Side-chain replacements in a minibinder against a DUF4248 domain-containing protein

The target was a DUF4248 domain-containing protein from Bacteroidales.

Target sequence: MQFPYTSLTKTELAQLYLPEFTAAVARRKLNVWIARNRQLTDCLQQTGYSSRLHLLTPAQVKCIVHYLGEP

Starting binder sequence: SNSGEELRAMIRLLEEVIEVVPLIFDDIKDLAKMSKDKEARKLKKKAKKVKKKLVAFLESSDRSSPKRIKKAKKLVKKFEKLDLEVMELQ

Predicted starting complex, target first:
Amino acid sequence: MQFPYTSLTKTELAQLYLPEFTAAVARRKLNVWIARNRQLTDCLQQTGYSSRLHLLTPAQVKCIVHYLGEP
Amino acid sequence: SNSGEELRAMIRLLEEVIEVVPLIFDDIKDLAKMSKDKEARKLKKKAKKVKKKLVAFLESSDRSSPKRIKKAKKLVKKFEKLDLEVMELQ
């Protein structure tokens, strides 16, 4: 079953990966995972991504899922 | 006991909170770079208080109790509020 690439907040996506954590912890851990993956960071840069943005576009979600795997 | 299991789960969560505390200080430092020095100073003071309480809680050998579990939940909520305040200024 394919993951649906729709717009999500970064917090919502982080909690899909880390449902056992609170919103703040999950989001901050996702930020670390992104920063440590050069290919993912390059993918996101092409989409106009900023680490300050709260809402992710479908293209940004696709970048994340491609390099980190489906949640 | 059920409360002992709940306390251990809360401790694991607070350990994850303290792991990401340095990241909140980094974000607060960046607010000063955005000409938000006054807000950064206020948030840094709050972050230091939350960190101190987290460390004290995790170093405590207090036994499991409803009061200690309630204190753990309050600390999680304080951290979540702090994170939201920082995020809203970014």

All structures and binding outcomes described here were computational predictions, and none was measured.

The first variant carried p.Asp27Thr in binder helix 1, where the aspartate formed a salt bridge with target Arg28. Predicted affinity fell far below that of the reference, the best design so far and here the starting binder. No reliable pose emerged. Short, branched threonine probably could not reach the arginine.

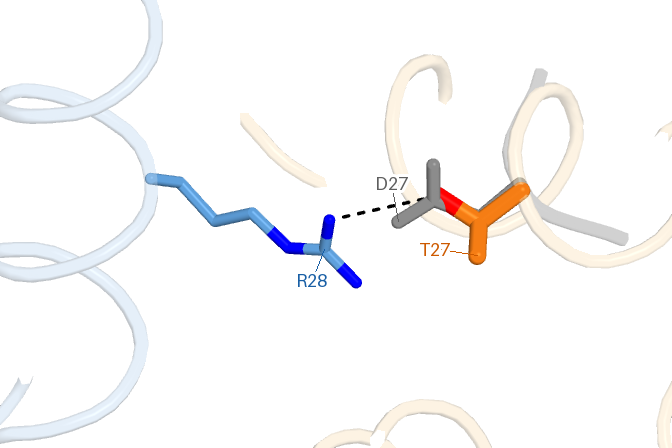
Binder p.Asp27Thr beside target Arg28, with the old side chain gray, the new one orange and the target residue blue. Dashes in these pictures mark polar contacts in a single prediction; the text counts only contacts that most of the models share.

The replacements p.Val17Ile and p.Gln90Asp altered a helix 1 contact with target Val25 and a C-terminal contact with target Arg52, respectively. Their effect on predicted binding was negative, and both were dropped. The binder's placement became uncertain, and neither change could be blamed alone.

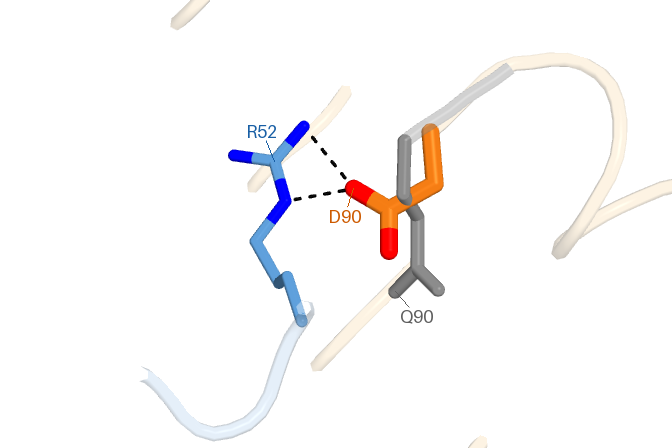
Binder p.Gln90Asp beside target Arg52.

In helix 3, p.Glu80Pro removed a glutamate that lay against target Thr22 and Ala24, hydrogen-bonding to the former and to the backbone of the latter. The computed comparison strongly favored the reference. The variant had no dependable pose, plausibly because proline distorts helices and lacks a hydrogen-bonding side chain.

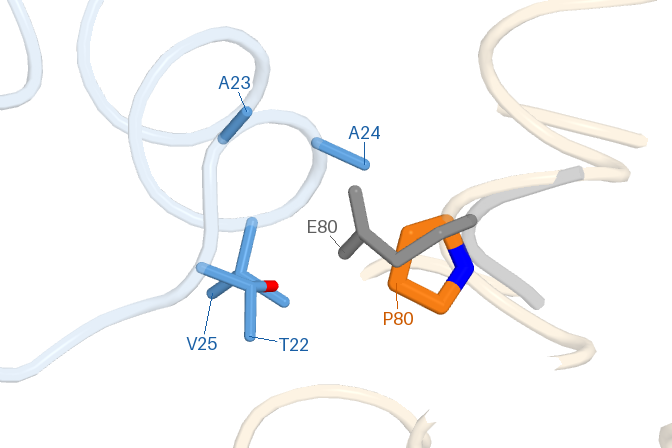
Binder p.Glu80Pro, overlaid on the reference pose, near target Thr22, Ala23, Ala24 and Val25.

The pair p.Ile24Asn and p.Phe79His changed binder residues that rested on target Arg28 and Ala24, respectively. Modelled binding was sharply down, and the pair was discarded. The complex was poorly defined. Making both hydrophobic side chains more polar may have weakened packing on the target or between the binder's helices.

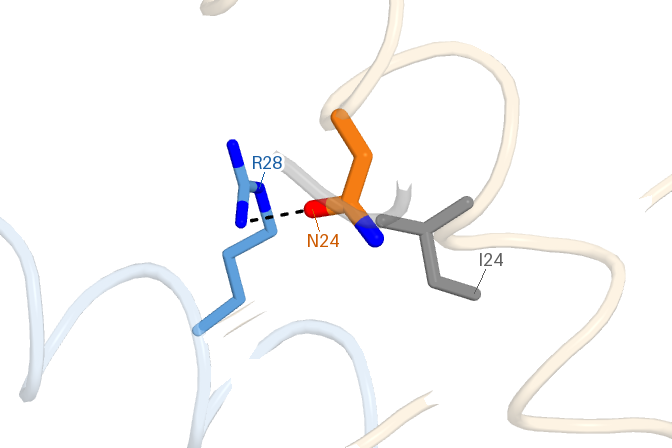
Binder p.Ile24Asn beside target Arg28.

The replacement p.Met87Ile altered a helix 3 methionine lying against target Arg27 and His54. With isoleucine there, expected affinity fell, so methionine stayed. New contacts could not be assigned, but the shorter, branched side chain may have followed this surface less well than flexible methionine.

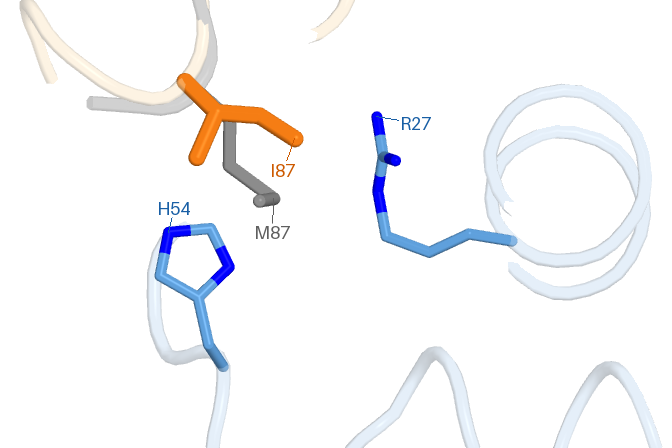
Binder p.Met87Ile near target Arg27 and His54.

In helix 1, p.Leu23Glu replaced a leucine that only grazed target Arg28 and Val32. The effect on predicted binding was positive, and the variant became the reference. Binder Glu23 formed a salt bridge with target Arg28, hydrogen-bonded to Asn31 and packed against Asn31 and Val32. Glutamate probably suited the site because its carboxylate found polar partners while its methylene groups supplied packing. Elsewhere, binder Glu16 and Val20 gained packing against target Lys29, as did binder Phe79 against target Val25, while binder Glu80 lost target Ala24 and binder Met87 lost target His54.

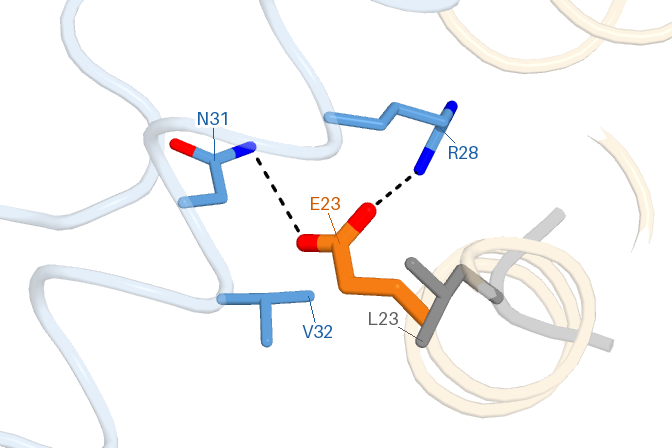
Binder p.Leu23Glu among target Arg28, Asn31 and Val32.

The next variant combined p.Glu80Lys and p.Met87Tyr, where the old residues hydrogen-bonded to target Thr22 and leaned on target Arg27, respectively. The reference held a large predicted advantage. No convincing pose was obtained. A positive charge near this basic surface, a bulky ring at binder position 87, or both could have been responsible.

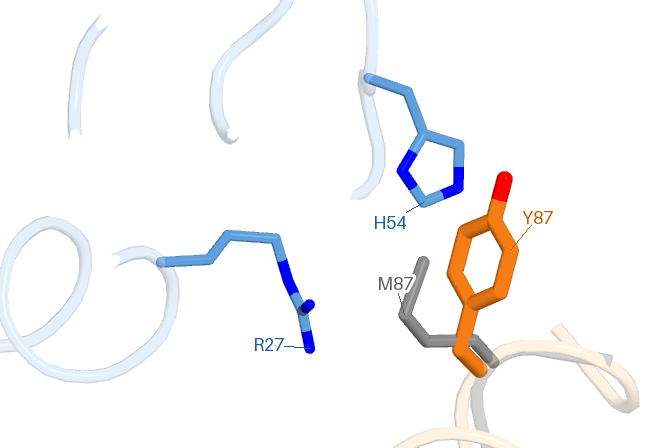
Binder p.Met87Tyr, overlaid on the reference pose, near target Arg27 and His54.

The replacement p.Glu16Asn changed a helix 1 residue that touched target Phe21 and formed a salt bridge with Lys29, while the accompanying p.Glu23Leu reverted the residue engaging target Arg28, Asn31 and Val32. Computed binding was far down, and neither was kept. Binder Asn16 still touched target Phe21 and hydrogen-bonded to Lys29, but binder Leu23 again made only marginal contact. Losing the Glu23 interactions probably contributed, although the two changes were not separated.

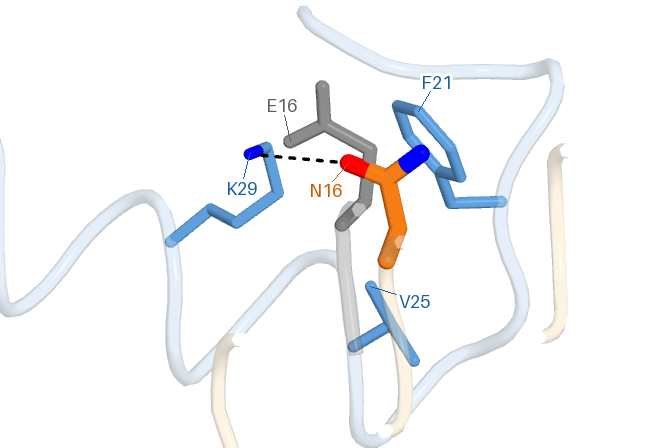
Binder p.Glu16Asn near target Phe21, Val25 and Lys29.

In helix 3, p.Asp83His removed an aspartate that sat against target Ala24 and formed salt bridges with Arg27 and Arg28. When the binder carried histidine, predicted affinity fell steeply, and the reference stood. The pose was unreliable. A larger, mostly neutral ring presumably could not satisfy the adjacent arginines.

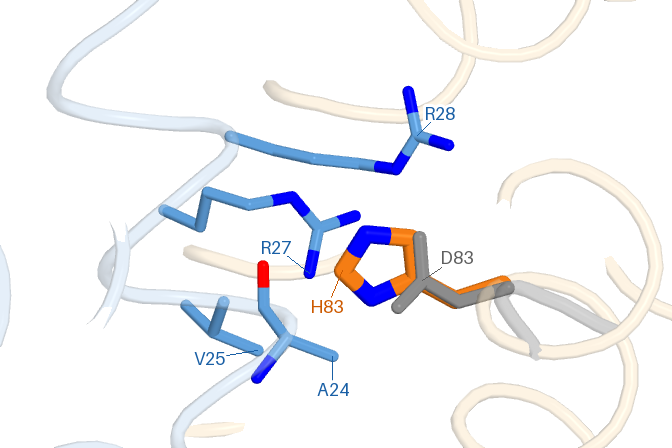
Binder p.Asp83His, overlaid on the reference pose, near target Ala24, Val25, Arg27 and Arg28.

The same arginine-bridging aspartate was changed by p.Asp83Trp. The modelled effect on binding was strongly negative, and aspartate was retained. The binder could not be placed with confidence. Tryptophan offered no negative charge and may also have crowded target Ala24.

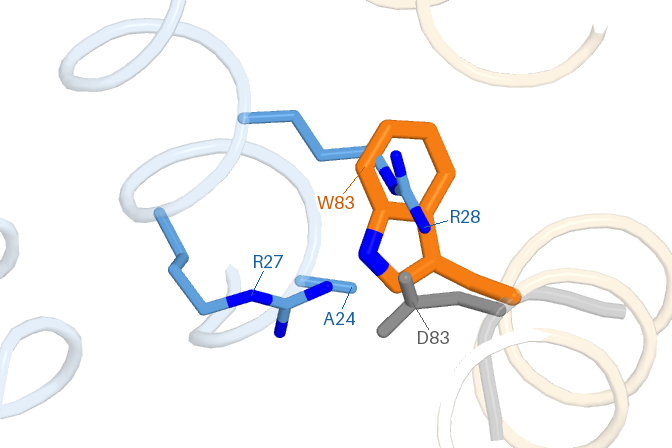
Binder p.Asp83Trp, overlaid on the reference pose, near target Ala24, Arg27 and Arg28.

The helix 1 replacements p.Leu13Tyr and p.Glu16Leu altered residues touching target Phe21, of which the glutamate also paired with target Lys29. The prediction favored the reference by a wide margin. Without a trustworthy pose, contacts could not explain the loss, though added bulk beside Phe21 was one possibility.

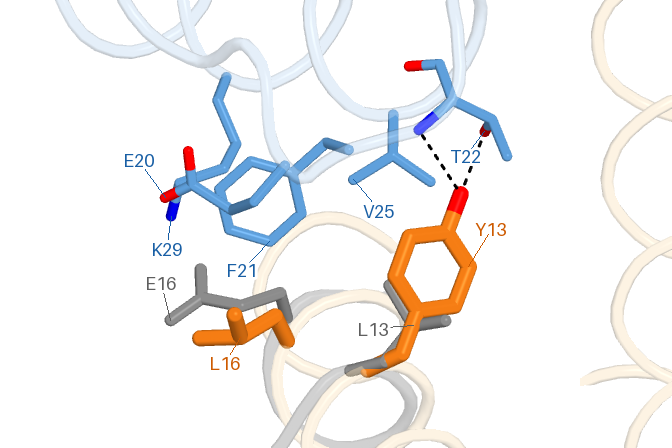
Binder p.Leu13Tyr and p.Glu16Leu near target Phe21, Thr22, Val25 and Lys29.

Another variant joined p.Val17Leu, at the contact with target Val25, to p.Asp83Asn, at the bridges to target Arg27 and Arg28. Expected binding was greatly reduced, and both were set aside. No well-defined complex resulted. Asparagine resembles aspartate in shape but is neutral, which suggested a need for charge at binder position 83, although the leucine may have contributed.

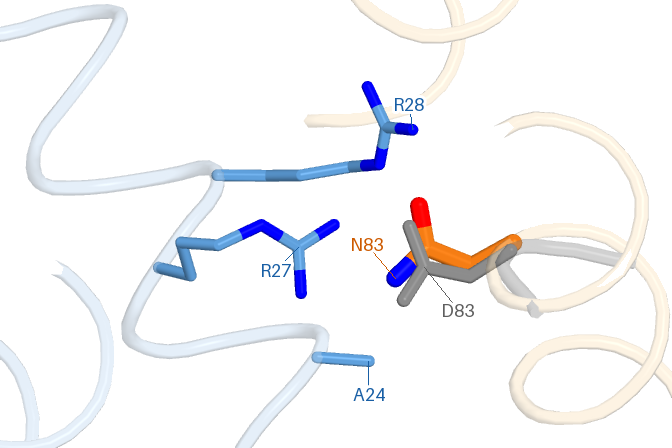
Binder p.Asp83Asn, overlaid on the reference pose, near target Ala24, Arg27 and Arg28.

The replacements p.Leu13His and p.Ile24Leu changed residues resting on target Phe21 and Arg28, respectively. With both in the binder, predicted affinity rose, and this variant became the reference. Binder His13 contacted target Thr22 as well as Phe21, and binder Leu24 kept the packing on target Arg28. Histidine's polar ring may have suited a loop presenting both an aromatic ring and a hydroxyl, but the gain could be credited only to the pair.

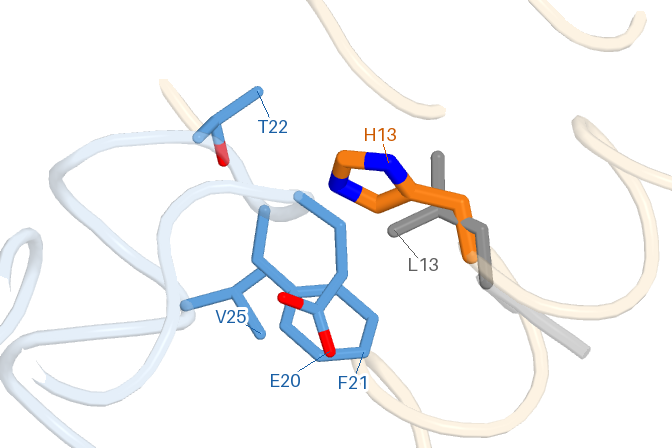
Binder p.Leu13His near target Glu20, Phe21, Thr22 and Val25.

In helix 1, p.Arg12Val and p.Val17Ile replaced residues that only brushed target Phe21 and Val25, respectively. The effect on computed binding was about neutral, and the reference was unchanged. Binder Val12 made no consistent target contact, whereas Ile17 settled against target Val25. That packing apparently added little, or was offset by the loss of the arginine.

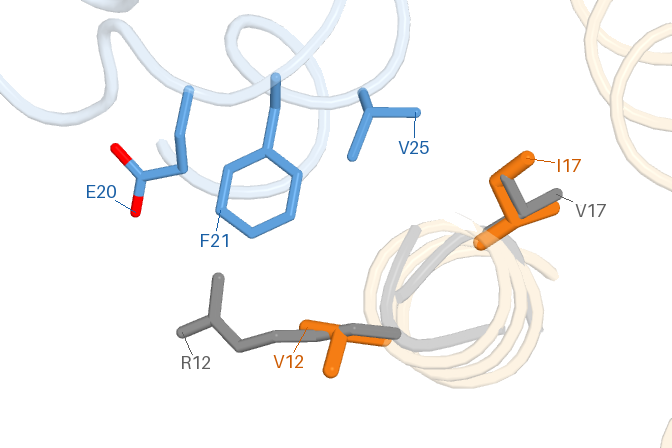
Binder p.Val17Ile and p.Arg12Val near target Glu20, Phe21 and Val25.

The replacement p.Glu16Ala shortened the residue that touched target Phe21 and formed a salt bridge with Lys29. The predicted advantage went to the variant, which became the reference. Binder Ala16 kept the Phe21 contact without the bridge, and binder Phe79 lost its contact with target Ala24. The contacts did not explain the gain. Alanine's strong preference for helices may have outweighed a dispensable charge pair.

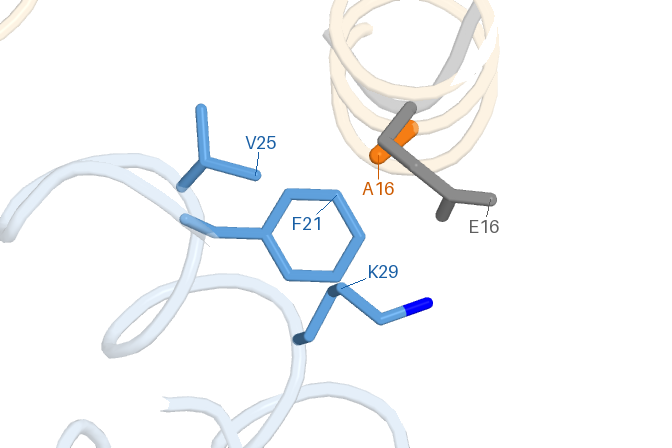
Binder p.Glu16Ala near target Phe21, Val25 and Lys29.

The pair p.Met34Gln and p.Phe79Met changed a helix 1 residue that skimmed target Arg52 and a helix 3 ring lying on target Val25. Modelled binding was down, and neither was carried forward. Binder Gln34 remained marginal, while Met79 scarcely reached target Val25. Lost aromatic packing was the likelier cause, though it was not isolated.

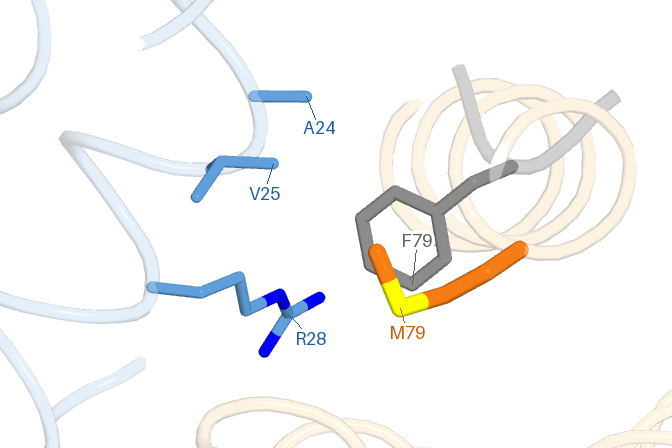
Binder p.Phe79Met near target Ala24, Val25 and Arg28.

In helix 1, p.Val20Asp replaced a valine nestled against target Arg28 and Lys29. With aspartate there, expected affinity dropped sharply, so valine stayed. No credible pose was found. Although both neighbors were basic, valine probably covered their aliphatic stems, where burying a carboxylate would be costly.

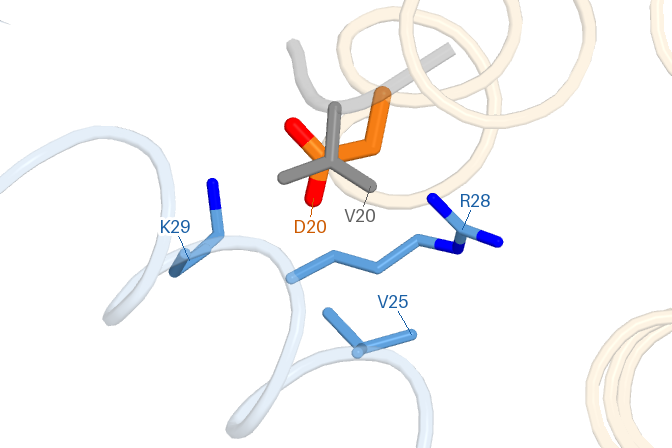
Binder p.Val20Asp near target Val25, Arg28 and Lys29.

The replacements p.Asp27Gln and p.Glu80Asp altered a salt bridge to target Arg28 and a hydrogen bond to target Thr22, respectively. Their effect on predicted binding was positive, and both entered the reference. Binder Gln27 hydrogen-bonded to target Arg28 and lay against Arg52, binder Asp80 preserved the Thr22 contacts, and binder Glu23 gained a salt bridge with target Arg52. Reach and hydrogen bonding may thus have mattered more than charge at binder position 27, although neither replacement was tested alone.

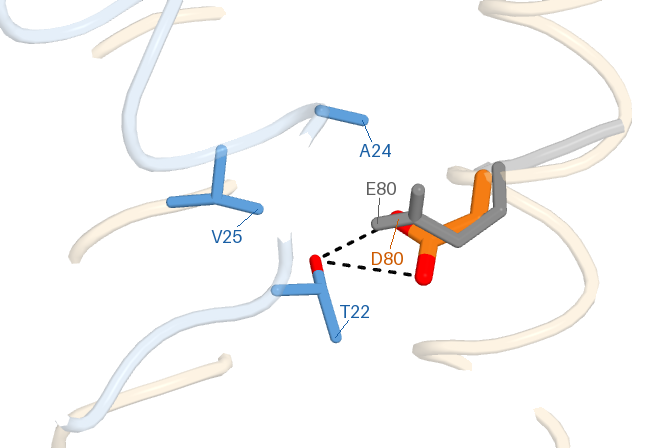
Binder p.Glu80Asp near target Thr22, Ala24 and Val25.

The combination of p.Leu24Gly and p.Asp83Asn removed a side chain packed against target Arg28 and neutralized the partner of target Arg27 and Arg28. The computed comparison heavily favored the reference. The binder's position was again uncertain. Lost salt bridges, lost packing and a helix loosened by glycine could each have contributed.

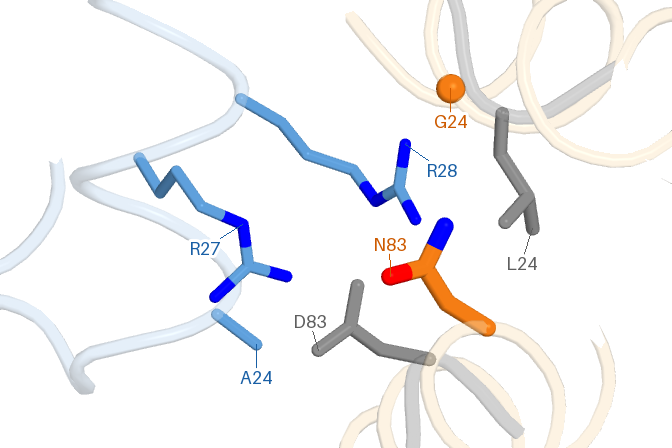
Binder p.Asp83Asn and p.Leu24Gly, overlaid on the reference pose, near target Ala24, Arg27 and Arg28.

The best design carried p.Leu13His, p.Glu16Ala, p.Leu23Glu, p.Ile24Leu, p.Asp27Gln and p.Glu80Asp. It had a confidently modelled interface and was predicted to bind far better than the starting binder.

Final binder sequence: SNSGEELRAMIRHLEAVIEVVPELFDQIKDLAKMSKDKEARKLKKKAKKVKKKLVAFLESSDRSSPKRIKKAKKLVKKFDKLDLEVMELQ

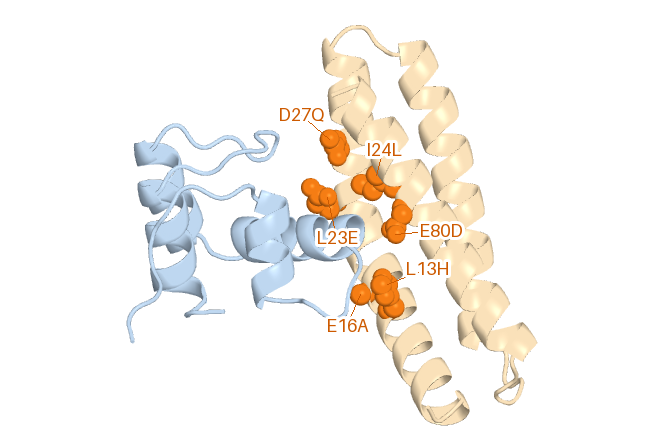
The final complex, with the target pale blue, the binder pale orange and side chains differing from the start as orange spheres.

Overall, the predictions favored a binder whose helices 1 and 3 surrounded target Arg28 with acidic Glu23 and Asp83, aliphatic Val20 and Leu24, and hydrogen-bonding Gln27. Binder Asp83 also bridged target Arg27, and every variant lacking it fared far worse. In the final model, binder Glu19 paired with target Lys29 and Arg36, and binder Asp30 with target Arg52, but neither was varied. Toward target Phe21, Thr22 and Val25, the favored binder had a polar ring at position 13, small alanine at 16, phenylalanine at 79 and a carboxylate at 80. Flexible methionine was preferred at 87, against target Arg27.

The predictions argued against aspartate at binder position 20, threonine at 27, proline at 80, rings at 83 and isoleucine at 87. On the weaker evidence of paired replacements, they also disfavored asparagine or glycine at 24, loss of the phenyl ring at 79, lysine at 80 and a neutral amide at 83.